Scientist: The target is a plasmid stabilisation system protein from Bacteroidales: MLSIKWSNRAVKEKSDILRYWVKRNGTETYSEKIEAETDKAINLIVENRLIGEKVKNRDNVRRLTVMHDYAIYYTVIKNNLYILSFWDNRQDPERLEL

The starting antibody Fv, numbered sequentially along each chain, is: VH: EVQLVESGGALVQPGRSLRLSCAASGFTFSTSSLHWVRQAPGKGLEWVSGISQRYGYIGYADSVKGRFTISRDNAKNSLYLQVNSLRAEDTALYYCVKIQRRGPFGSNDFARLEYWGQGTLVTVSS VL: DIVMTQFPLSLPVTPGEPASISCRSSQSLSYDGDTQFLDWYLQKPGQSPQLLIYLASNRASGVPDRFSGSGSGTDFTLKISRVEAEDVGVYYCMQSKKGYTFGQGTRLEIK

In silico complex, binder last:
């Protein structure tokens, strides 16, 4: 079984997105939905490490879309699944630094 | 089991202040999201304020902004609502409410006001 | 602000017969068309509100299967297939997409 490791960057990126939606909506409901869909996506990766698309010019890095607005960038090394970024797809992709 | 016990409601004159308390047990308080919902006598339910440690958020209904302050004390497992500049329309039973925690296997059944206390009555009368 | 409107406001019912309560929102209660941020509560006489249905159609723990919820977008319905005496009280819908807003309540009574 893979051990799931979140980078400090990915934790902060996801936290910022979740907090944005709670502040904007005045409720936790959409942020709870984002978290639930993220957990599902991670479970899919655990079941099939190659499910995400290869990231151009990044060896051993893949991305999987979450709710079409977000993406998980990840790598698997030994028995660890590393979450490298939780990315808002509406941002300029050239700003993504893996 | 989840328990929420409110206190601090009283009969007060307009313009005065009260501090409502909610003693909590049966769950991890420090990471929980907690809310105040009120019900005027013979009327419906109105959300008043919420605090989300998980998302770093404090919110207020427009009708109470600037007059009410929500806070929590993790050491005492207690939620508070400081209610200032009270008006007749603030007369209500004030409930402490906890949001249900998300299920362990990615369930989409979160974000609901599932656990309610018995309420504490605030009466504002001139 | 999202306005929630319930119909009817008063619902006298003969025991054993079905009951239906409607809730309409001024805006869609979904971001993605599939998750509906609409819950139903029952407040029995002298009690705190209790959750019946969450996310439009899911029964809360311990809620009998005679209660069901349906709907999407702006139109939602709570149905009780066979009303029992213990079902007396005020039913509230609540949206949680933007803020928390309750409907005005539907009082269900045995006639």
């Amino acid at each position: 079984m893979l051990s799931i490791k979140w980078s400090n960057r990915a934790v902060k990126e996801k936290s910022d997105i979740l907090r944005y939606w709670v502040k904007r909506n005045g409720t936790e409901t959409y942020s709870e939905k984002i978290e639930a869909e993220t957990d599902k996506a991670i479970n899919l990766i655990v079941e099939n490490r190659l499910i995400g698309e290869k990231v151009k010019n990044r060896d051993n890095v893949r991305r999987l879309t979450v709710m079409h607005d977000y993406a998980i960038y990840y790598t698997v090394i030994k028995n660890n699944l590393y979450i490298l970024s939780f990315w808002d797809n509406r941002q300029d992709p050239e700003r993504l630094e893996l | 089991e989840v328990q929420l016990v409110e206190s601090g409601g009283a009969l007060v004159q307009p313009g005065r202040s009260l501090r409502l308390s909610c003693a909590a047990s049966g769950f991890t308080f420090s990471t929980s999201s907690l809310h105040w919902v009120r019900q005027a006598p013979g009327k419906g339910l109105e959300w008043v304020s919420g605090i989300s440690q998980r998302y770093g958020y404090i919110g207020y209904a427009d009708s109470v902004k600037g007059r009410f302050t929500i806070s929590r004390d993790n050491a005492k497992n207690s939620l508070y609502l400081q209610v200032n500049s009270l008006r007749a329309e603030d007369t209500a039973l004030y409930y402490c409410v906890k949001i249900q925690r998300r299920g362990p296997f990615g369930s989409n059944d979160f974000a609901r006001l599932e656990y309610w206390g018995q309420g504490t009555l605030v009466t504002v009368s001139s | 602000d999202i306005v929630m409107t319930q119909f009817p406001l008063s619902l006298p019912v003969t025991p054993g017969e079905p009951a239906s309560i409607s809730c309409r929102s001024s805006q869609s209660l979904s971001y993605d068309g599939d998750t509906q941020f609409l819950d139903w509560y029952l407040q029995k006489p002298g009690q705190s509100p209790q959750l019946l249905i969450y996310l439009a159609s899911n029964r809360a723990s311990g809620v009998p299967d005679r209660f069901s919820g349906s709907g999407s977008g702006t139109d939602f319905t709570l149905k009780i297939s066979r009303v029992e005496a213990e079902d007396v009280g005020v039913y509230y819908c609540m949206q949680s997409k933007k803020g928390y807003t309750f409907g005005q309540g539907t009082r269900l009574e045995i006639k």

Where does it sit?

Colleague: On a mostly helical surface around the target's G26–T27 loop. Heavy CDR-H2 lies against target L18, V22 and E28, heavy arginines pair with the acidic E32, E35 and D39, and the light chain meets N25, T27, T29, Y30 and K33. All structures and binding effects here come from computation rather than measurement.

Scientist: What does the first step, light G99S/Y100N, do?

Colleague: Predicted binding is weaker. In CDR-L3, light 99 keeps its backbone hydrogen bond to target N25, but asparagine only grazes the T27 that the tyrosine ring covers. Light D32 also loses its salt bridge to target K33. Either mutation could be responsible, and neither is kept.

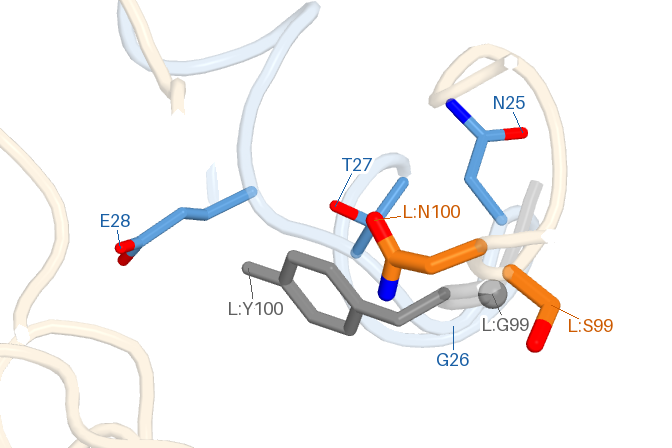
Light G99S/Y100N near target N25 and T27, with old side chains gray, new ones orange and target residues blue. In every panel, a dashed line is a polar contact in that particular model; a bond that most other predictions lack is treated as absent in the text.

Scientist: And light Y31I/D34Q, in CDR-L1?

Colleague: The modelled interaction is about the same, so the parent sequence stands. Isoleucine gives up the tyrosine's hydrogen bond to target N25 but rests against W21 and Y30, perhaps an even trade. Light D34 only skims target K33 beforehand, and glutamine finds no consistent partner.

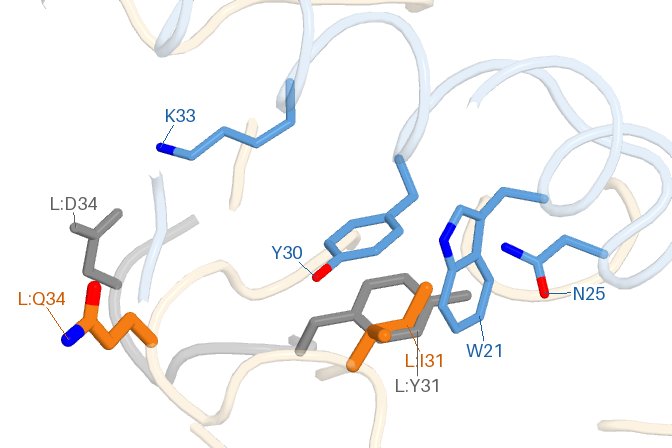
Light Y31I/D34Q near target W21, N25, Y30 and K33.

Scientist: What about heavy S52V/heavy F110L/light S96D?

Colleague: That is expected to be a stronger binder, and it becomes the parent sequence. Valine in CDR-H2 trades a hydrogen bond to target E28 for nonpolar contact with V22, while still touching E28. Leucine in CDR-H3 reaches target K33 as well as E32. The aspartate hydrogen-bonds to target T29 through its side chain, where serine uses its backbone. The three share the credit.

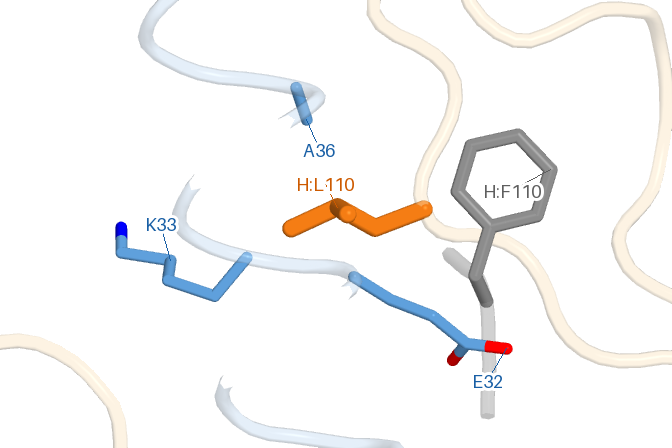
Heavy F110L near target E32, K33 and A36.

Scientist: Next comes heavy S33A/Y55G.

Colleague: Predicted binding is far weaker, and the pair is dropped. In the parent sequence, heavy S33 hardly reaches target E28, whereas heavy Y55 spreads across L18, R19, V22, E28 and S31. Losing that ring is the likelier cause, though the variant cannot be placed reliably enough to read its contacts.

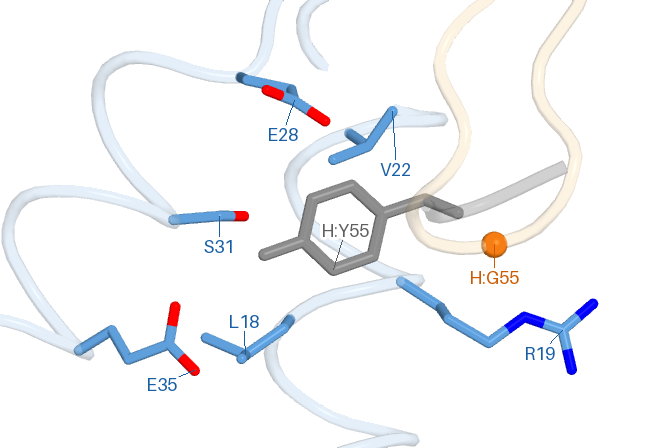
Heavy Y55G near target L18, R19, V22 and E28.

Scientist: How does heavy Y55G/Y57K fare?

Colleague: It too is expected to be a much weaker binder, again with an uncertain placement, and is discarded. Heavy Y57 normally covers target V22, K23 and G26. Lysine there might be repelled by K23, while glycine leaves no side chain to cover the neighbouring patch.

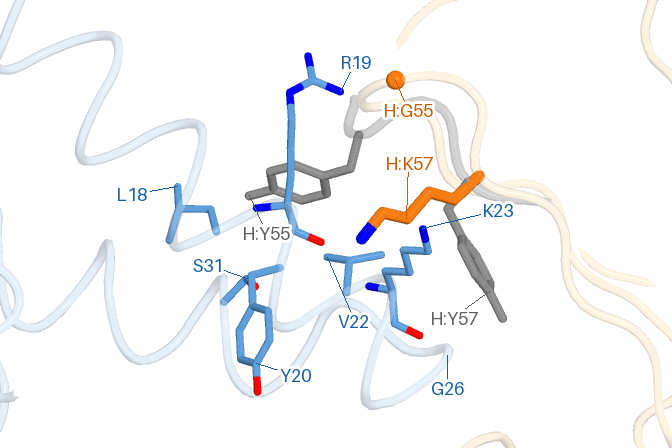
Heavy Y55G/Y57K, laid onto the parent sequence's pose, near target R19, V22, K23 and G26.

Scientist: What happens with heavy V52I/light Y31V?

Colleague: The modelled interaction gets stronger, and both carry forward. Isoleucine, a carbon larger than valine, adds target T27 to its contacts with V22 and E28. Light V31 gives up target W21 and N25, keeps Y30 and gains K33, while neighbouring light D32 now meets K33 and M67. A closer fit on either chain could explain it.

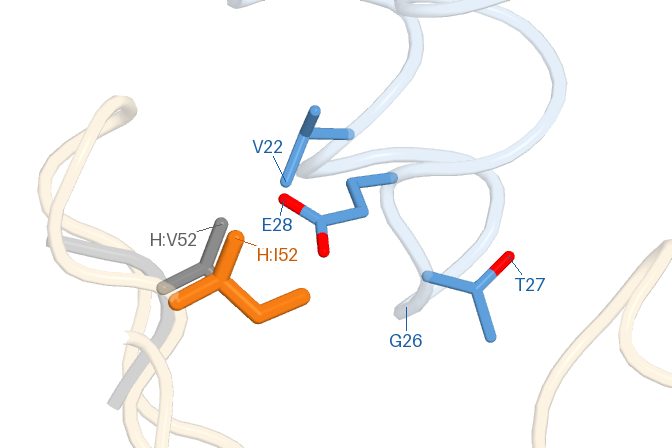
Heavy V52I near target V22, T27 and E28.

Scientist: And heavy D109S/L110F?

Colleague: Predicted binding hardly changes, so the parent sequence stays. Heavy 109 has no lasting contact in either form. Phenylalanine loses leucine's contacts with target E32 and K33, which suggests they are not essential.

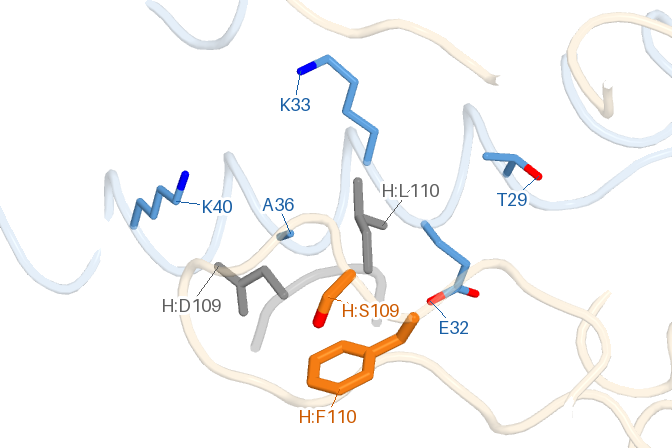
Heavy D109S/L110F near target E32, K33 and A36.

Scientist: Also in CDR-H3, what about heavy F105P/D109S?

Colleague: The modelled interaction stays level, and neither is adopted. These positions make no regular contact with the target before or after, which probably explains their tolerance.

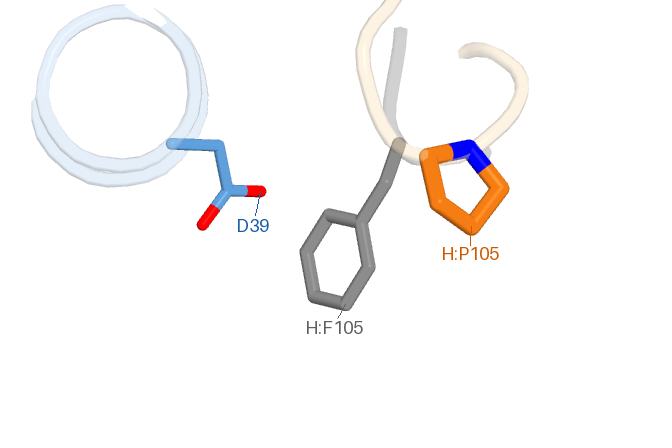
Heavy F105P near target D39.

Scientist: Then heavy R102H/light G99N/light Y100L?

Colleague: This is expected to be a weaker binder and is set aside. Histidine, shorter and mostly neutral, loses arginine's salt bridge to target D39. Light 99 again keeps its backbone bond to target N25, but leucine scarcely reaches T27. Either loss could contribute.

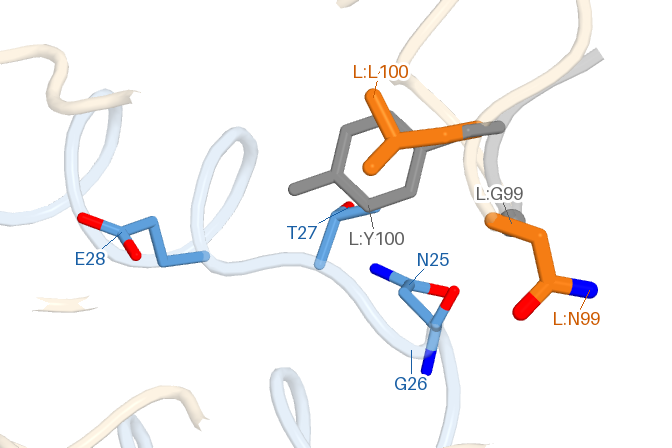
Light G99N/Y100L near target N25, G26 and T27.

Scientist: What does light V31P/F37I/D96H do?

Colleague: It leaves predicted binding about equal, and the parent sequence is unchanged. Proline keeps target Y30 but loses K33, and isoleucine retains only T29 from phenylalanine's T29, Y30 and K33. Histidine preserves the hydrogen bonds to target T27 and T29. New CDR-H3 contacts with target T29, A36 and N43 may offset the losses.

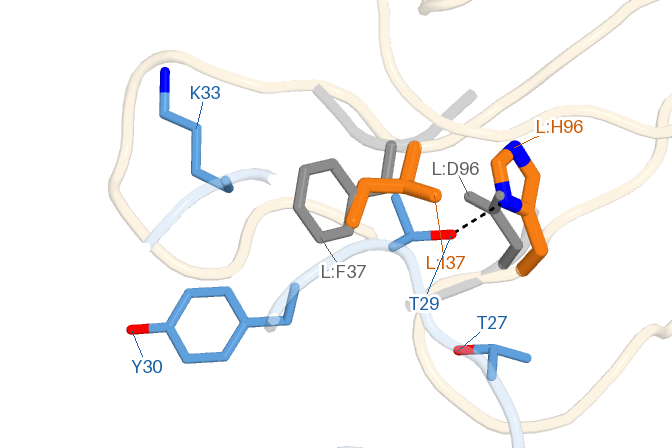
Light F37I/D96H near target T27, T29, Y30 and K33.

Scientist: And heavy Y55D/light V31T?

Colleague: The modelled interaction gets much weaker, so neither stays. Aspartate still touches target R19 and V22, but loses L18, E28 and the hydrogen bonds to R19 and E32. A small anion probably suits a partly nonpolar patch bordered by glutamates poorly. Threonine keeps target Y30 and loses K33, so it may contribute too.

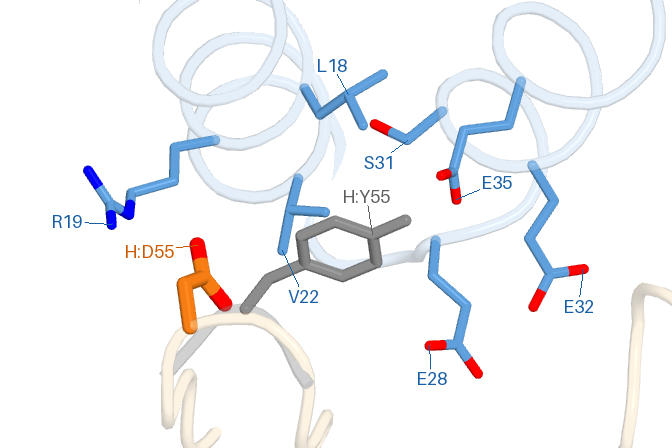
Heavy Y55D near target L18, R19, V22, E28 and E32.

Scientist: What about heavy I99K/A111S?

Colleague: Predicted binding is stronger, making this the new parent sequence. Both sit in CDR-H3, where the old residues make little or no contact. Lysine forms a salt bridge with target E28 and a hydrogen bond to T29, and serine hydrogen-bonds to E32 through both backbone and side chain. Heavy R101 also pairs with target E35, and light Y100 bonds to E28. Supplying these acids with partners plausibly explains the gain, though the two mutations cannot be separated.

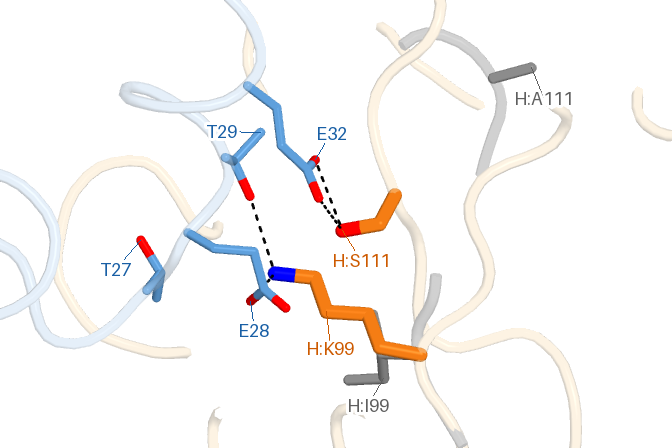
Heavy I99K/A111S near target E28, T29 and E32.

Scientist: How about heavy I52V/light V31F?

Colleague: The variant is expected to be a weaker binder and is not kept. Valine loses target T27, and heavy K99 loses its bond to T29. Phenylalanine, despite its bulk, still meets only target Y30. This fits a preference for isoleucine at heavy 52, but light 31 changes in both comparisons with valine.

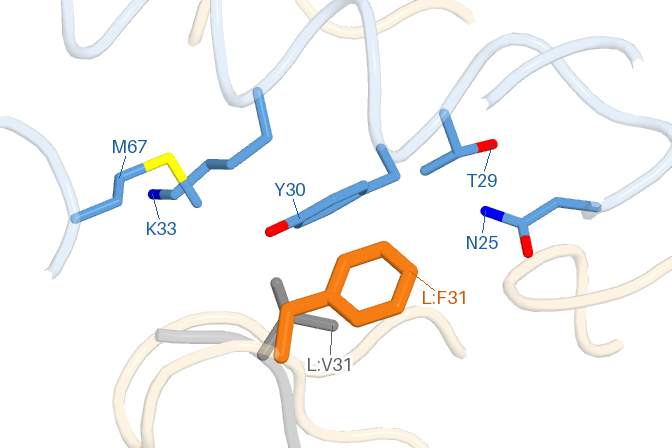
Light V31F near target Y30 and K33.

Scientist: And heavy R54K/P104I?

Colleague: There is no clear change in predicted binding, so the parent sequence holds. Lysine preserves arginine's salt bridge to target E35, suggesting that either positive side chain serves. Heavy 104 makes no persistent contact as proline or isoleucine.

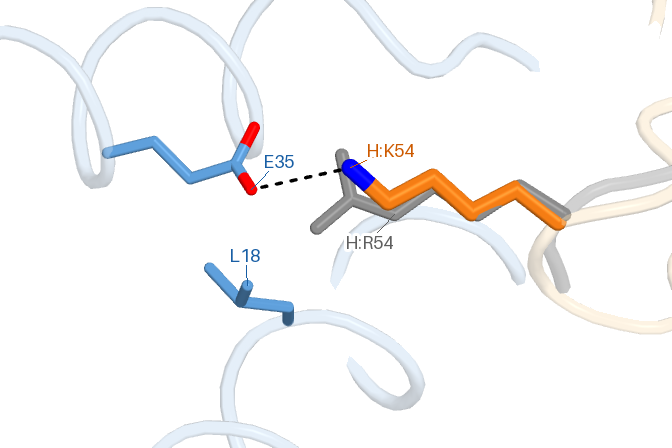
Heavy R54K near target L18 and E35.

Scientist: What comes of heavy Y55L/heavy Y57S/light Y100R?

Colleague: The modelled interaction gets weaker, and these are dropped. Leucine and serine both still touch target V22, and leucine's backbone bonds to R19, but contact with L18, K23, G26 and E28 at those positions disappears. Arginine gains hydrogen bonds to target G26 and T27 and a salt bridge to E28, which apparently cannot make up for the missing rings.

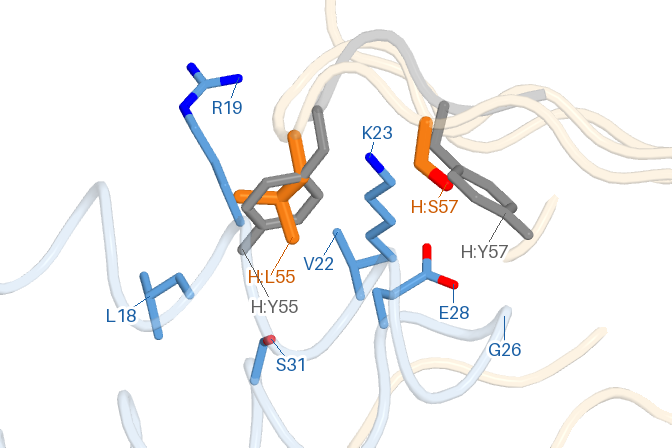
Heavy Y55L/Y57S near target L18, R19, V22, K23 and G26.

Scientist: And heavy Y55R/Y57E?

Colleague: Predicted binding is far weaker, and the parent sequence remains. Arginine touches only target R19, a like charge, and glutamate just brushes V22 and K23. The antibody shifts position, and heavy K99 loses target E28 and T29. The tyrosines may therefore help hold CDR-H3 in place too.

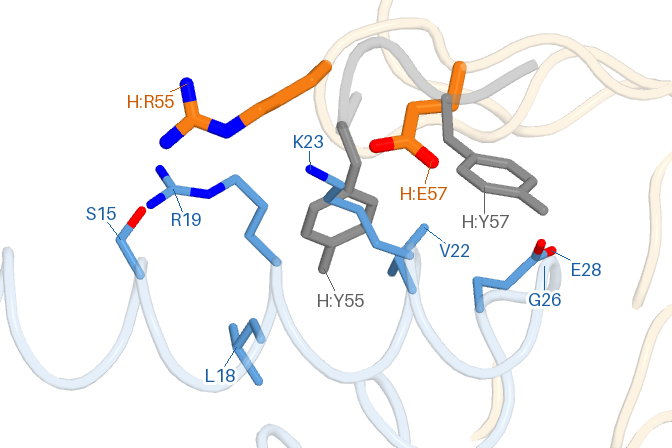
Heavy Y55R/Y57E near target L18, R19, V22 and K23.

Scientist: Which design comes out best overall?

Colleague: The one carrying heavy S52I/I99K/F110L/A111S and light Y31V/S96D. It is expected to be a far stronger binder than the start, with a confidently modelled interface. Its sequence is: VH: EVQLVESGGALVQPGRSLRLSCAASGFTFSTSSLHWVRQAPGKGLEWVSGIIQRYGYIGYADSVKGRFTISRDNAKNSLYLQVNSLRAEDTALYYCVKKQRRGPFGSNDLSRLEYWGQGTLVTVSS VL: DIVMTQFPLSLPVTPGEPASISCRSSQSLSVDGDTQFLDWYLQKPGQSPQLLIYLASNRASGVPDRFSGSGSGTDFTLKISRVEAEDVGVYYCMQDKKGYTFGQGTRLEIK

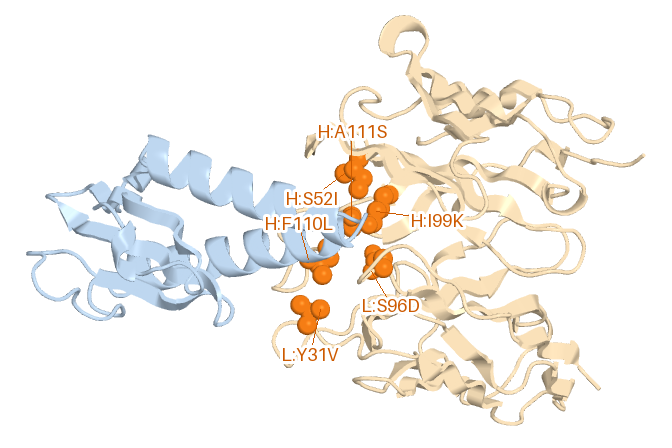
The final complex, with the target pale blue, the binder pale orange and side chains that differ from the start as orange spheres.

Scientist: So what does this target want from a binder?

Colleague: The predictions favor broad aromatic cover of target L18, R19, V22 and K23 by heavy Y55 and Y57, with a branched nonpolar residue at heavy 52 against T27 and E28. They favor positive charges and hydrogen-bond donors facing the acids: heavy K99 for target E28, heavy S111 for E32, and heavy R101 and arginine or lysine at heavy 54 for E35. On the light chain, they favor Y100 over target T27, a hydrogen-bonding side chain at 96 for T29, and a compact nonpolar residue at 31 against Y30.

Avoid small or charged replacements for the CDR-H2 tyrosines, and be wary of replacing light Y100. Every variant lacking one of these three has weaker predicted binding, although each also carries another mutation.